Side-chain replacements in a minibinder against a Streptomyces RICIN domain-containing protein

A methionine, set in a strand with isoleucines nearby, marked a hydrophobic patch on the target, a RICIN domain-containing protein from Streptomyces iranensis. A minibinder of 73 residues was modelled against this patch and the target's N-terminal segment. Structures and outcomes alike were computed, and nothing was measured.

Target sequence: MSHKLKWTLRVNLAAVITATTTVGLFASDASAANNTFIRNLSYNQCIASLNNHAGLTAKYCRSGNPLHLWDRRGATIRMAHTNICLDSNSAGDVYIRGCNGGKYQKWTYPAGNYVRNAKTGKYLTQHGPAIEAWGGKSNAGKWKFSGGN

Starting binder sequence: VLTPEEIEEFVDEAVKNLNPAELSYSDEFREWLAEQLKKANEAGGSEDSYTYDATNPYHVAVLFIQFMAAKDQ

The predicted pose of the binder on its target:
């Protein structure tokens, strides 16, 4: 008998958590369930959550690893199938945190494959293994939301 | 629909697959996860549901990240 049936559950915990906080973010249908990499166009590496709770790093993209996968829902970027948002602060740190509706968790997409924080105006940028929000546009700040599945 | 037994078995296995550094949270994580699964039953299905595998440490890491985010509120 397959142990996968015993220990696998199909649920949507993000919807449950959202309902209990009343900070439900209703993403447009156009952005629902993306389940993609956020791939750096200069380094061909992907944004990955660290195997603890808040940190990020760049890693070679691996579609079998949910820590490499993201959903674009409205103005937010979330760990795939969760209510955990890409977040930033005035110093330009970038990390993950529970979605709170705040402008530090909102991102815009200027022409040229940039990802810009709506609060700080800084650009999501890869420097080696680090993921940061940087004050200027650069080739290291160009990203593609694709693949993953 | 999840049975109480399915919830208990899933939660037990997820706790077994926690990172060693996270074991001090194991009782809180267990209680939180059981509560979320019970709430998911009451809320009904979702078109965007995701299949969690309690034997997969990356899936358990995703669950634990959600627990820590809820704890910080």
């Amino acid at each position: 008998m397959s142990h996968k049936l015993k220990w696998t559950l199909r649920v949507n915990l993000a919807a449950v958590i959202t309902a209990t906080t009343t900070v439900g973010l209703f993403a447009s249908d156009a952005s629902a369930a993306n389940n993609t990499f956020i791939r750096n166009l200069s380094y061909n590496q992907c944004i990955a959550s660290l195997n603890n709770h808040a940190g990020l790093t760049a890693k070679y993209c691996r579609s079998g690893n949910p820590l490499h996968l993201w959903d674009r829902r409205g103005a937010t970027i979330r760990m795939a199938h969760t209510n955990i948002c890409l977040d930033s602060n005035s110093a330009g740190d970038v990390y993950i945190r529970g979605c709170n509706g705040g402008k530090y968790q909102k991102w815009t997409y200027p022409a040229g494959n940039y990802v810009r924080n709506a609060k700080t105006g800084k650009y999501l940028t890869q420097h080696g293994p680090a993921i940061e929000a940087w004050g200027g546009k650069s080739n290291a700040g160009k990203w593609k939301f694709s693949g993953g599945n | 629909v999840l049975t109480p037994e399915e919830i208990e078995e899933f939660v037990d296995e997820a706790v077994k697959n926690l990172n060693p550094a996270e074991l001090s949270y194991s009782d809180e994580f267990r209680e939180w996860l059981a509560e979320q699964l019970k709430k998911a039953n009451e809320a009904g299905g979702s078109e965007d549901s995701y299949t969690y595998d309690a034997t997969n440490p990356y899936h358990v890491a995703v669950l634990f990240i959600q627990f820590m985010a809820a704890k910080d509120q």

In the starting model, Ile65 in the binder's third helix lay against target His53, Met79, Ile84 and Ile96. A binder strand paired with the N-terminal segment through backbone hydrogen bonds from Tyr50 and Tyr52 to target Val11 and Leu9, respectively. Binder Leu2, Phe10 and Leu37 gathered around that target leucine, and binder Asp48 formed a salt bridge with target Arg73. In each trial, a script made replacements in the best binder so far, called the template, and the variant was compared with it.

Trial 1 made the replacement E47S, which scored above the starting design. Neither glutamate nor serine at this position, in the loop before the binder's strand, held a steady contact with the target. The pose shifted, however, bringing binder Leu2 and Phe10 against target Val11 and binder Asp53 into a salt bridge with target Arg10. The benefit of the smaller, uncharged residue was therefore probably indirect. The variant became the template.

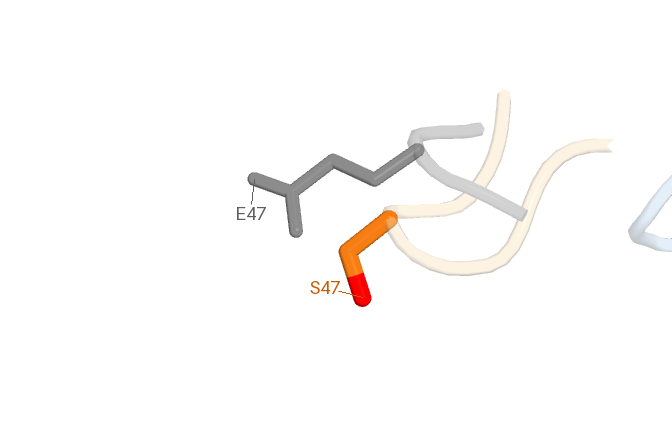
E47S, with the old side chain in gray and the new in orange; target residues, blue in close-ups, were too distant to be drawn here. These views use one predicted model apiece and draw its polar contacts as dashes; the text follows the consensus of the predictions, so the two can differ.

In trial 2, I65L came out far behind in the prediction. The template's isoleucine rested on target Met79, Ile84 and Ile96. Leucine kept Met79 and Ile96 but traded Ile84 for His53. The binder moved, its Ala69 met target Ile84, and its Asp53 lost the salt bridge. Since the two side chains are equal in size and similarly hydrophobic, the result suggested that this patch was sensitive to shape.

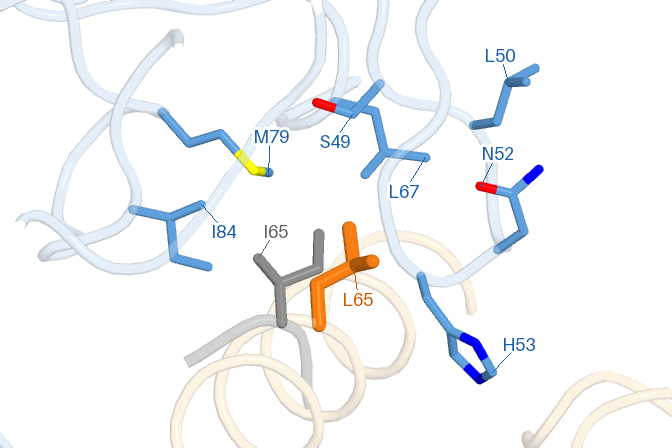
I65L in the third helix, with target His53, Leu67, Met79 and Ile84.

Trial 3 combined F10M+L63M and scored far below the template. Phe10, in the first helix, had lain along target Leu9, Arg10, Val11 and Leu13, whereas Leu63 in the third helix only grazed Leu13. The variant could not be placed reliably, so its contacts were unknown. Exchanging a broad aromatic ring for a flexible chain was a plausible cause, but the two replacements were not tested separately.

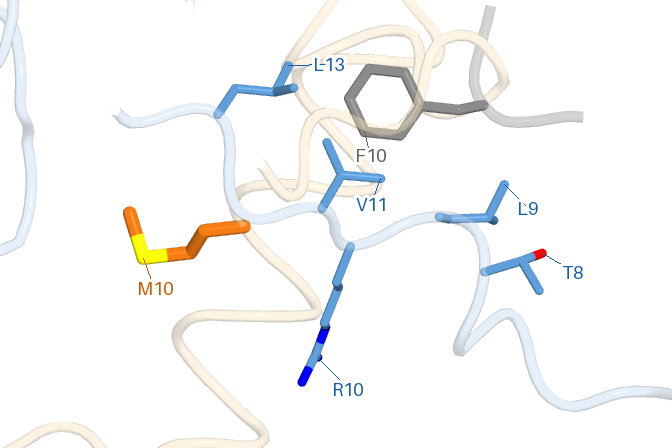
F10M laid onto the template's pose, beside target Thr8, Leu9, Arg10, Val11 and Leu13.

Y58D, in trial 4, scored about level with the template and was not kept. Tyrosine at this third-helix position packed against target Asn65 and Pro66. Aspartate hydrogen-bonded to Asn65 and touched both it and Leu67, while binder Val62 also reached Leu67. A carboxylate is a natural partner for an asparagine amide, and the new bond may have offset the loss of the ring.

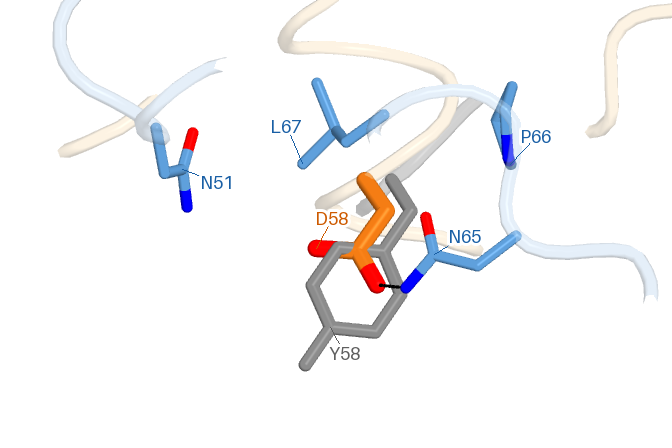
Y58D with target Asn51, Asn65, Pro66 and Leu67.

Trial 5 introduced I65F, and the variant was predicted to bind far worse. Where isoleucine had fitted against target Met79, Ile84 and Ile96, phenylalanine yielded no dependable model of the complex. Its rigid ring was probably too bulky for the space, although there were no new contacts to confirm this.

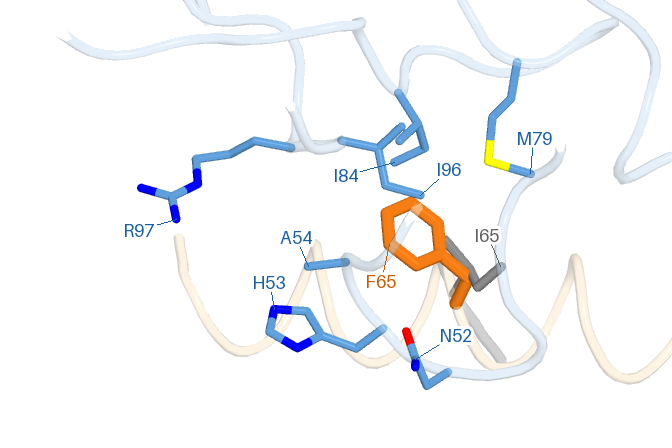
I65F superimposed on the template's pose, among target His53, Met79, Ile84 and Ile96.

With A40L in trial 6, the design scored below the template. Alanine in the second helix had only brushed target Leu13. Leucine reached target Val16, and the pose shifted. That hydrophobic pairing looked reasonable and did not itself explain the loss, though making room for the larger side chain may have disturbed the fit elsewhere.

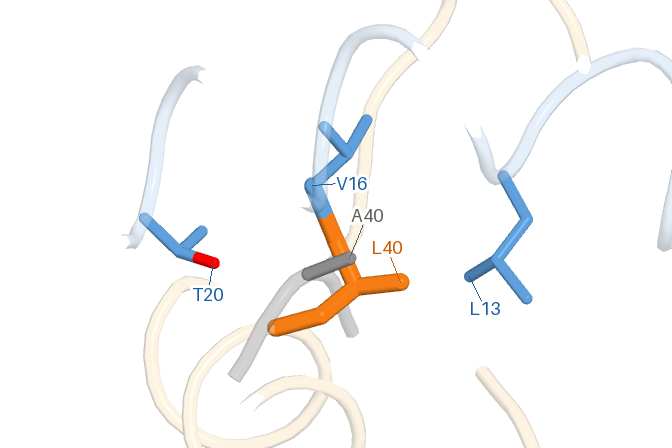
A40L in the second helix, near target Leu13, Val16 and Thr20.

Trial 7 tested S49Y, which came out behind in the prediction. Serine, in the loop just before the binder's strand, had been at the edge of contact with target Asn12 and Ala14. Tyrosine lay against target Arg10 and Asn12 in an altered pose. As in the preceding trial, a larger residue made closer contact without benefit, perhaps because bulk here displaced the neighbouring strand.

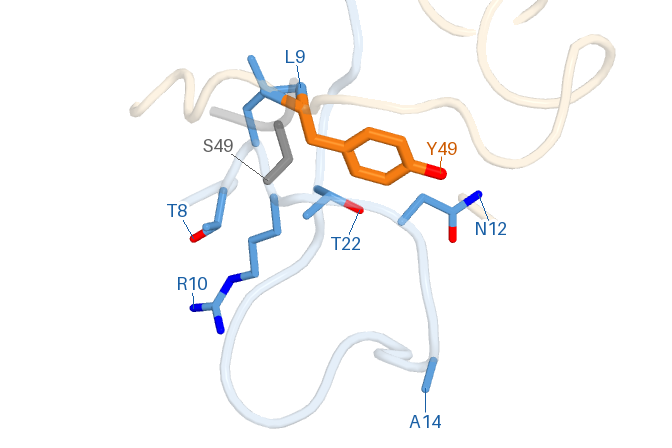
S49Y with target Leu9, Arg10, Asn12 and Ala14.

In trial 8, Q36R+Y50N was predicted to bind far worse than the template. Gln36 in the second helix had scarcely reached target Val16. Tyr50 in the strand had rested on target His81 and, in this template, shared a backbone hydrogen bond with target Leu13. No trustworthy pose emerged for the variant. Asparagine lacks the ring and generally favors strands less than tyrosine does, but the added positive charge at position 36 could also have contributed.

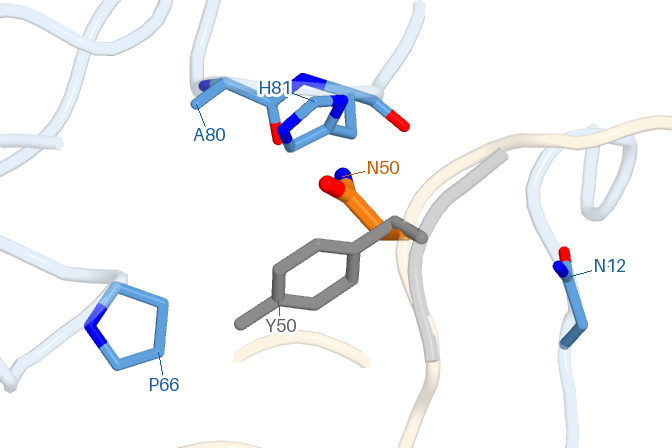
Y50N laid onto the template's pose, with target Asn12, Pro66, Ala80 and His81.

Trial 9 made the replacement Q36Y and left predicted binding essentially unchanged. Tyrosine packed against target Val11 and Val16, where glutamine had made only glancing contact with Val16. As the pose shifted, binder Leu2 moved from target Val11 to Leu9, binder Phe10 left Val11 and gained Trp7 and Thr8, and the salt bridge to target Arg10 disappeared. Gains and losses apparently cancelled, and the template was retained.

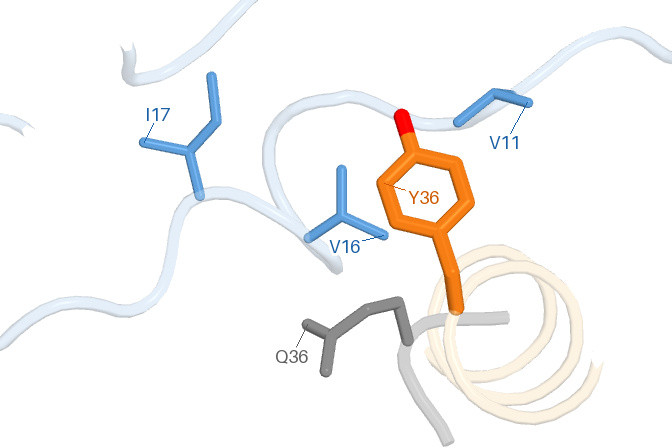
Q36Y beside target Val11, Val16 and Ile17.

M68L, in trial 10, scored below the template. Both methionine and leucine at this third-helix position lay against target His53, so the contacts did not account for the difference. The unbranched, sulfur-containing chain of methionine may simply have adapted better to the histidine ring.

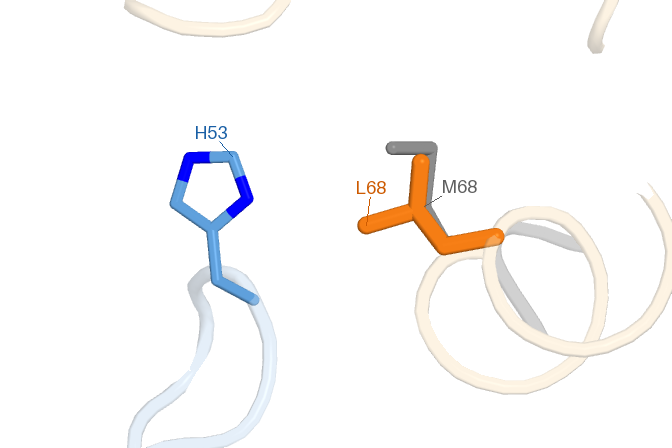
M68L next to target His53.

Trial 11 paired N19S+Q66I and came out far behind in the prediction. In a binder loop, Asn19 had packed against target Asn51, and serine hydrogen-bonded to it instead. In the third helix, Gln66 had spanned target Thr82 and Ile84, whereas isoleucine retained only Thr82. The pose changed as well: binder Leu2, Glu9 and Phe10 met target Leu9, Lys6 and Trp7, respectively, Leu2 and Phe10 left target Val11, and the Arg10 salt bridge broke. Reduced coverage of Ile84 may have mattered, but neither replacement could be blamed alone.

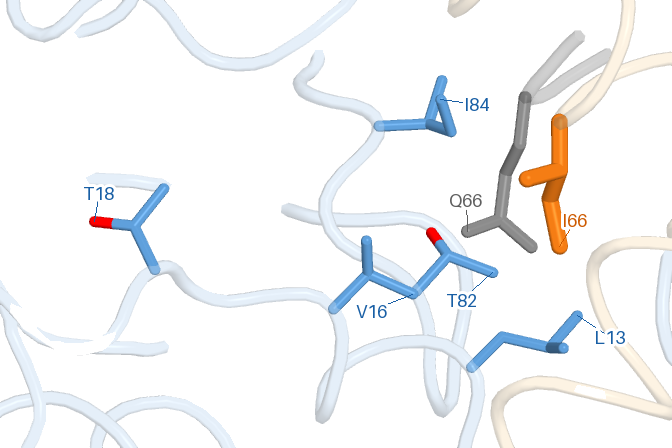
Q66I with target Leu13, Val16, Thr82 and Ile84.

In trial 12, L2I+Y58D scored above the template. Leu2, in the binder's N-terminal loop, had touched target Val11, and isoleucine settled on Leu9. Asp58 kept the tyrosine's contacts with target Asn65 and Pro66, adding Leu67 and a hydrogen bond to Asn65. In the shifted pose, binder Phe10 exchanged target Val11 for Trp7 and Thr8, binder Trp32 reached target Ile17, and the Arg10 salt bridge was lost. Because Y58D alone had made little difference, the gain appeared to require L2I, either by itself or together with the aspartate. Both replacements joined E47S in the new template.

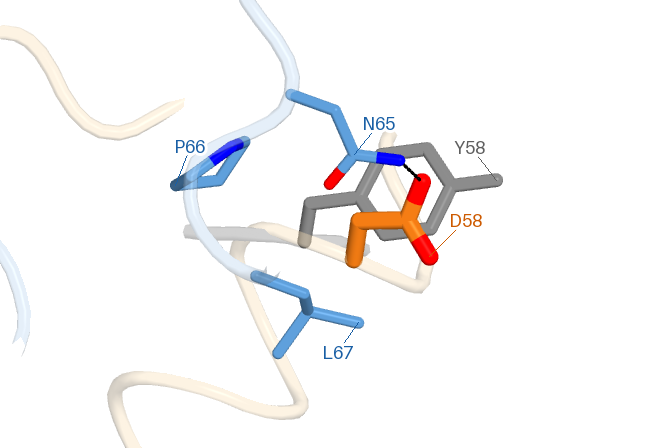
Y58D beside target Asn65, Pro66 and Leu67.

Trial 13 introduced E13S, which was predicted to bind far worse than this new template. Glu13 in the first helix had lain against target Trp7, and serine made no lasting contact. Binder Ile2 also lost target Leu9, Phe10 lost target Thr8 and Trp32 lost target Ile17, although Val62 gained target Leu67. The long glutamate side chain may have supported the indole ring and thereby steadied the target's N-terminal segment.

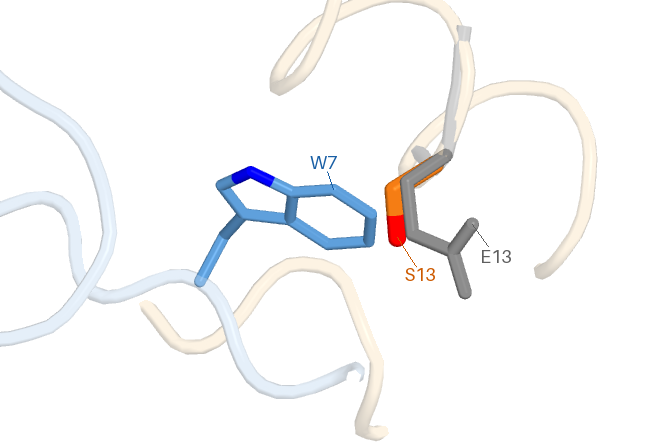
E13S and target Trp7, with the earlier binder laid onto the variant's pose.

With I65A in trial 14, the design scored far below the template. Isoleucine had packed against target Met79, Ile84 and Ile96, whereas alanine only skimmed His53, Met79 and Ile84. A methyl group presumably left the hydrophobic patch underfilled. Taken with the leucine and phenylalanine variants, this pointed to a need for both the volume and the branching of isoleucine.

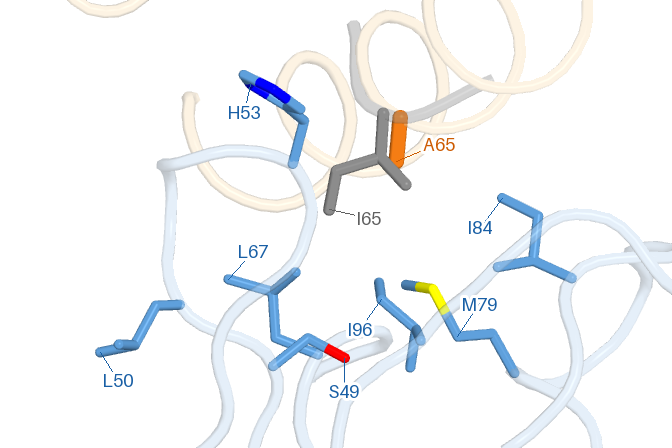
I65A among target His53, Leu67, Met79, Ile84 and Ile96.

Trial 15 tested A69D, which came out roughly even in the prediction. Alanine, late in the third helix, had been marginally in touch with target Ile84 and Gly98. Aspartate packed against Ile84 and hydrogen-bonded to the Gly98 backbone, and binder Val62 gained target Leu67. The cost of partly burying a charge may have consumed the benefit of the bond. The replacement was not carried forward.

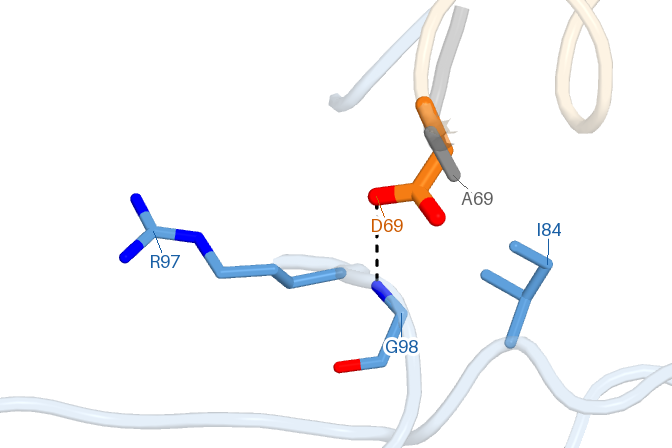
A69D with target Ile84, Arg97 and Gly98.

In trial 16, Y50L+A54P fell far behind the template in the prediction. Leucine preserved the contact of Tyr50 with target His81 but not its backbone hydrogen bond to Val11. Ala54, just after the binder's strand, had bonded backbone to backbone with target Trp7, which proline hardly touched. Binder Phe10, Gln36 and Lys39 lost target Thr8, Ile17 and Val16, respectively, while Val62 gained target Leu67. Proline has no amide hydrogen to donate and leucine favors strands less than tyrosine, so either could have loosened the pairing.

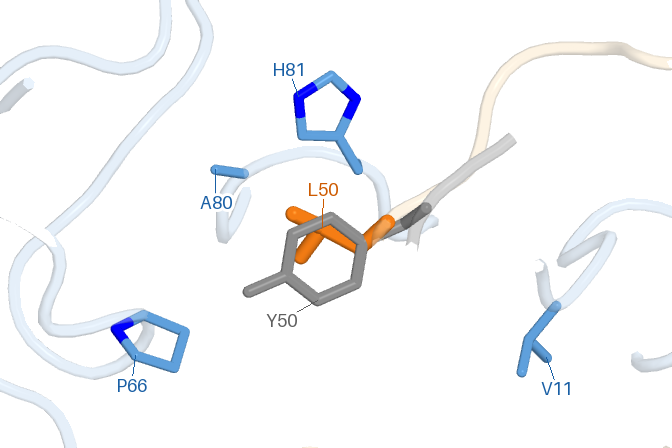
Y50L in the binder's strand, with target Val11, Pro66, Ala80 and His81.

Trial 17 combined D48L+M68Q and was predicted to bind worse. Leucine at loop position 48 gave up the aspartate's salt bridge with target Arg73 and lay against target Ser28, Asp29 and Ala32, a largely polar setting for a hydrophobic group. Gln68 touched target His53 as methionine had, and binder Val62 gained target Leu67. The lost charge pair was a likely contributor, but position 68 had already proved sensitive without a change of partner, so the cause remained unresolved.

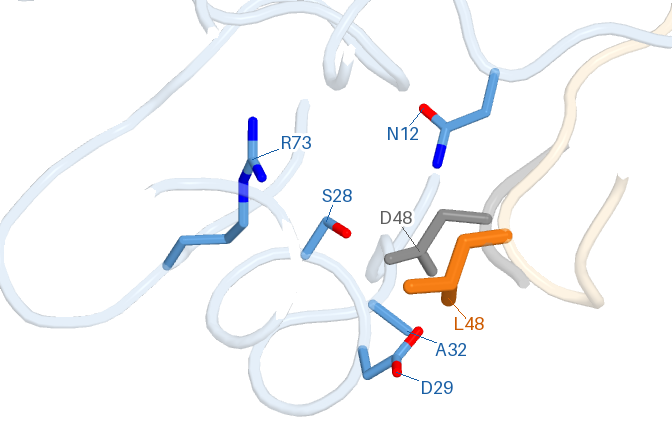
D48L with target Asn12, Ser28, Asp29, Ala32 and Arg73.

The best design overall was the template from trial 12, carrying L2I+E47S+Y58D. It was predicted to bind far better than the starting design, and its interface was modelled with confidence.

Final binder sequence: VITPEEIEEFVDEAVKNLNPAELSYSDEFREWLAEQLKKANEAGGSSDSYTYDATNPDHVAVLFIQFMAAKDQ

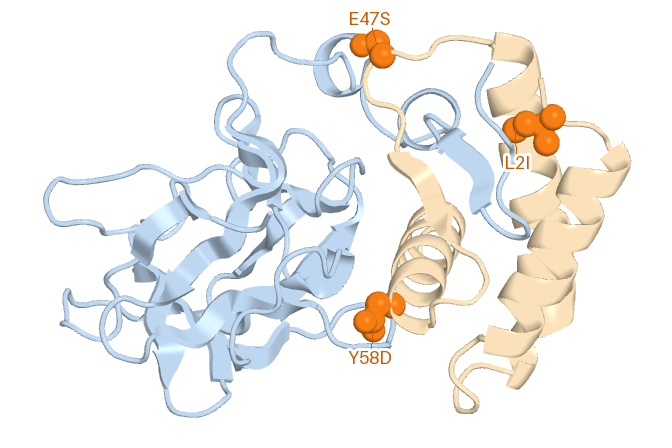
The final complex, with the target in pale blue, the binder in pale orange and the side chains that differ from the start as orange spheres.

The predictions favored a binder that held both the hydrophobic patch and the N-terminal segment. At the patch, the clearest preference was for isoleucine at binder position 65, against target Met79, Ile84 and Ile96. Around it, the best design kept methionine at 68 against target His53 and glutamine at 66 across target Thr82 and Ile84. Position 58 accepted tyrosine or a hydrogen-bonding aspartate beside target Asn65, and positions 36 and 69 tolerated tyrosine and aspartate, respectively.

Along the N-terminal segment, the predictions favored intact backbone pairing from binder Tyr50, Tyr52 and Ala54 to target Val11, Leu9 and Trp7. They also favored the longer glutamate over serine at 13 against Trp7, serine over glutamate at 47, and isoleucine at 2 against Leu9, at least alongside Asp58. Aromatic residues at 10 and 50 and an acid at 48 facing target Arg73 appeared worth keeping, although these, like Gln66, were changed only in paired replacements. The changes to avoid were a smaller, larger or differently branched residue at 65, added bulk at 40 or 49, leucine at 68 and, probably, residues that interrupt the strand pairing.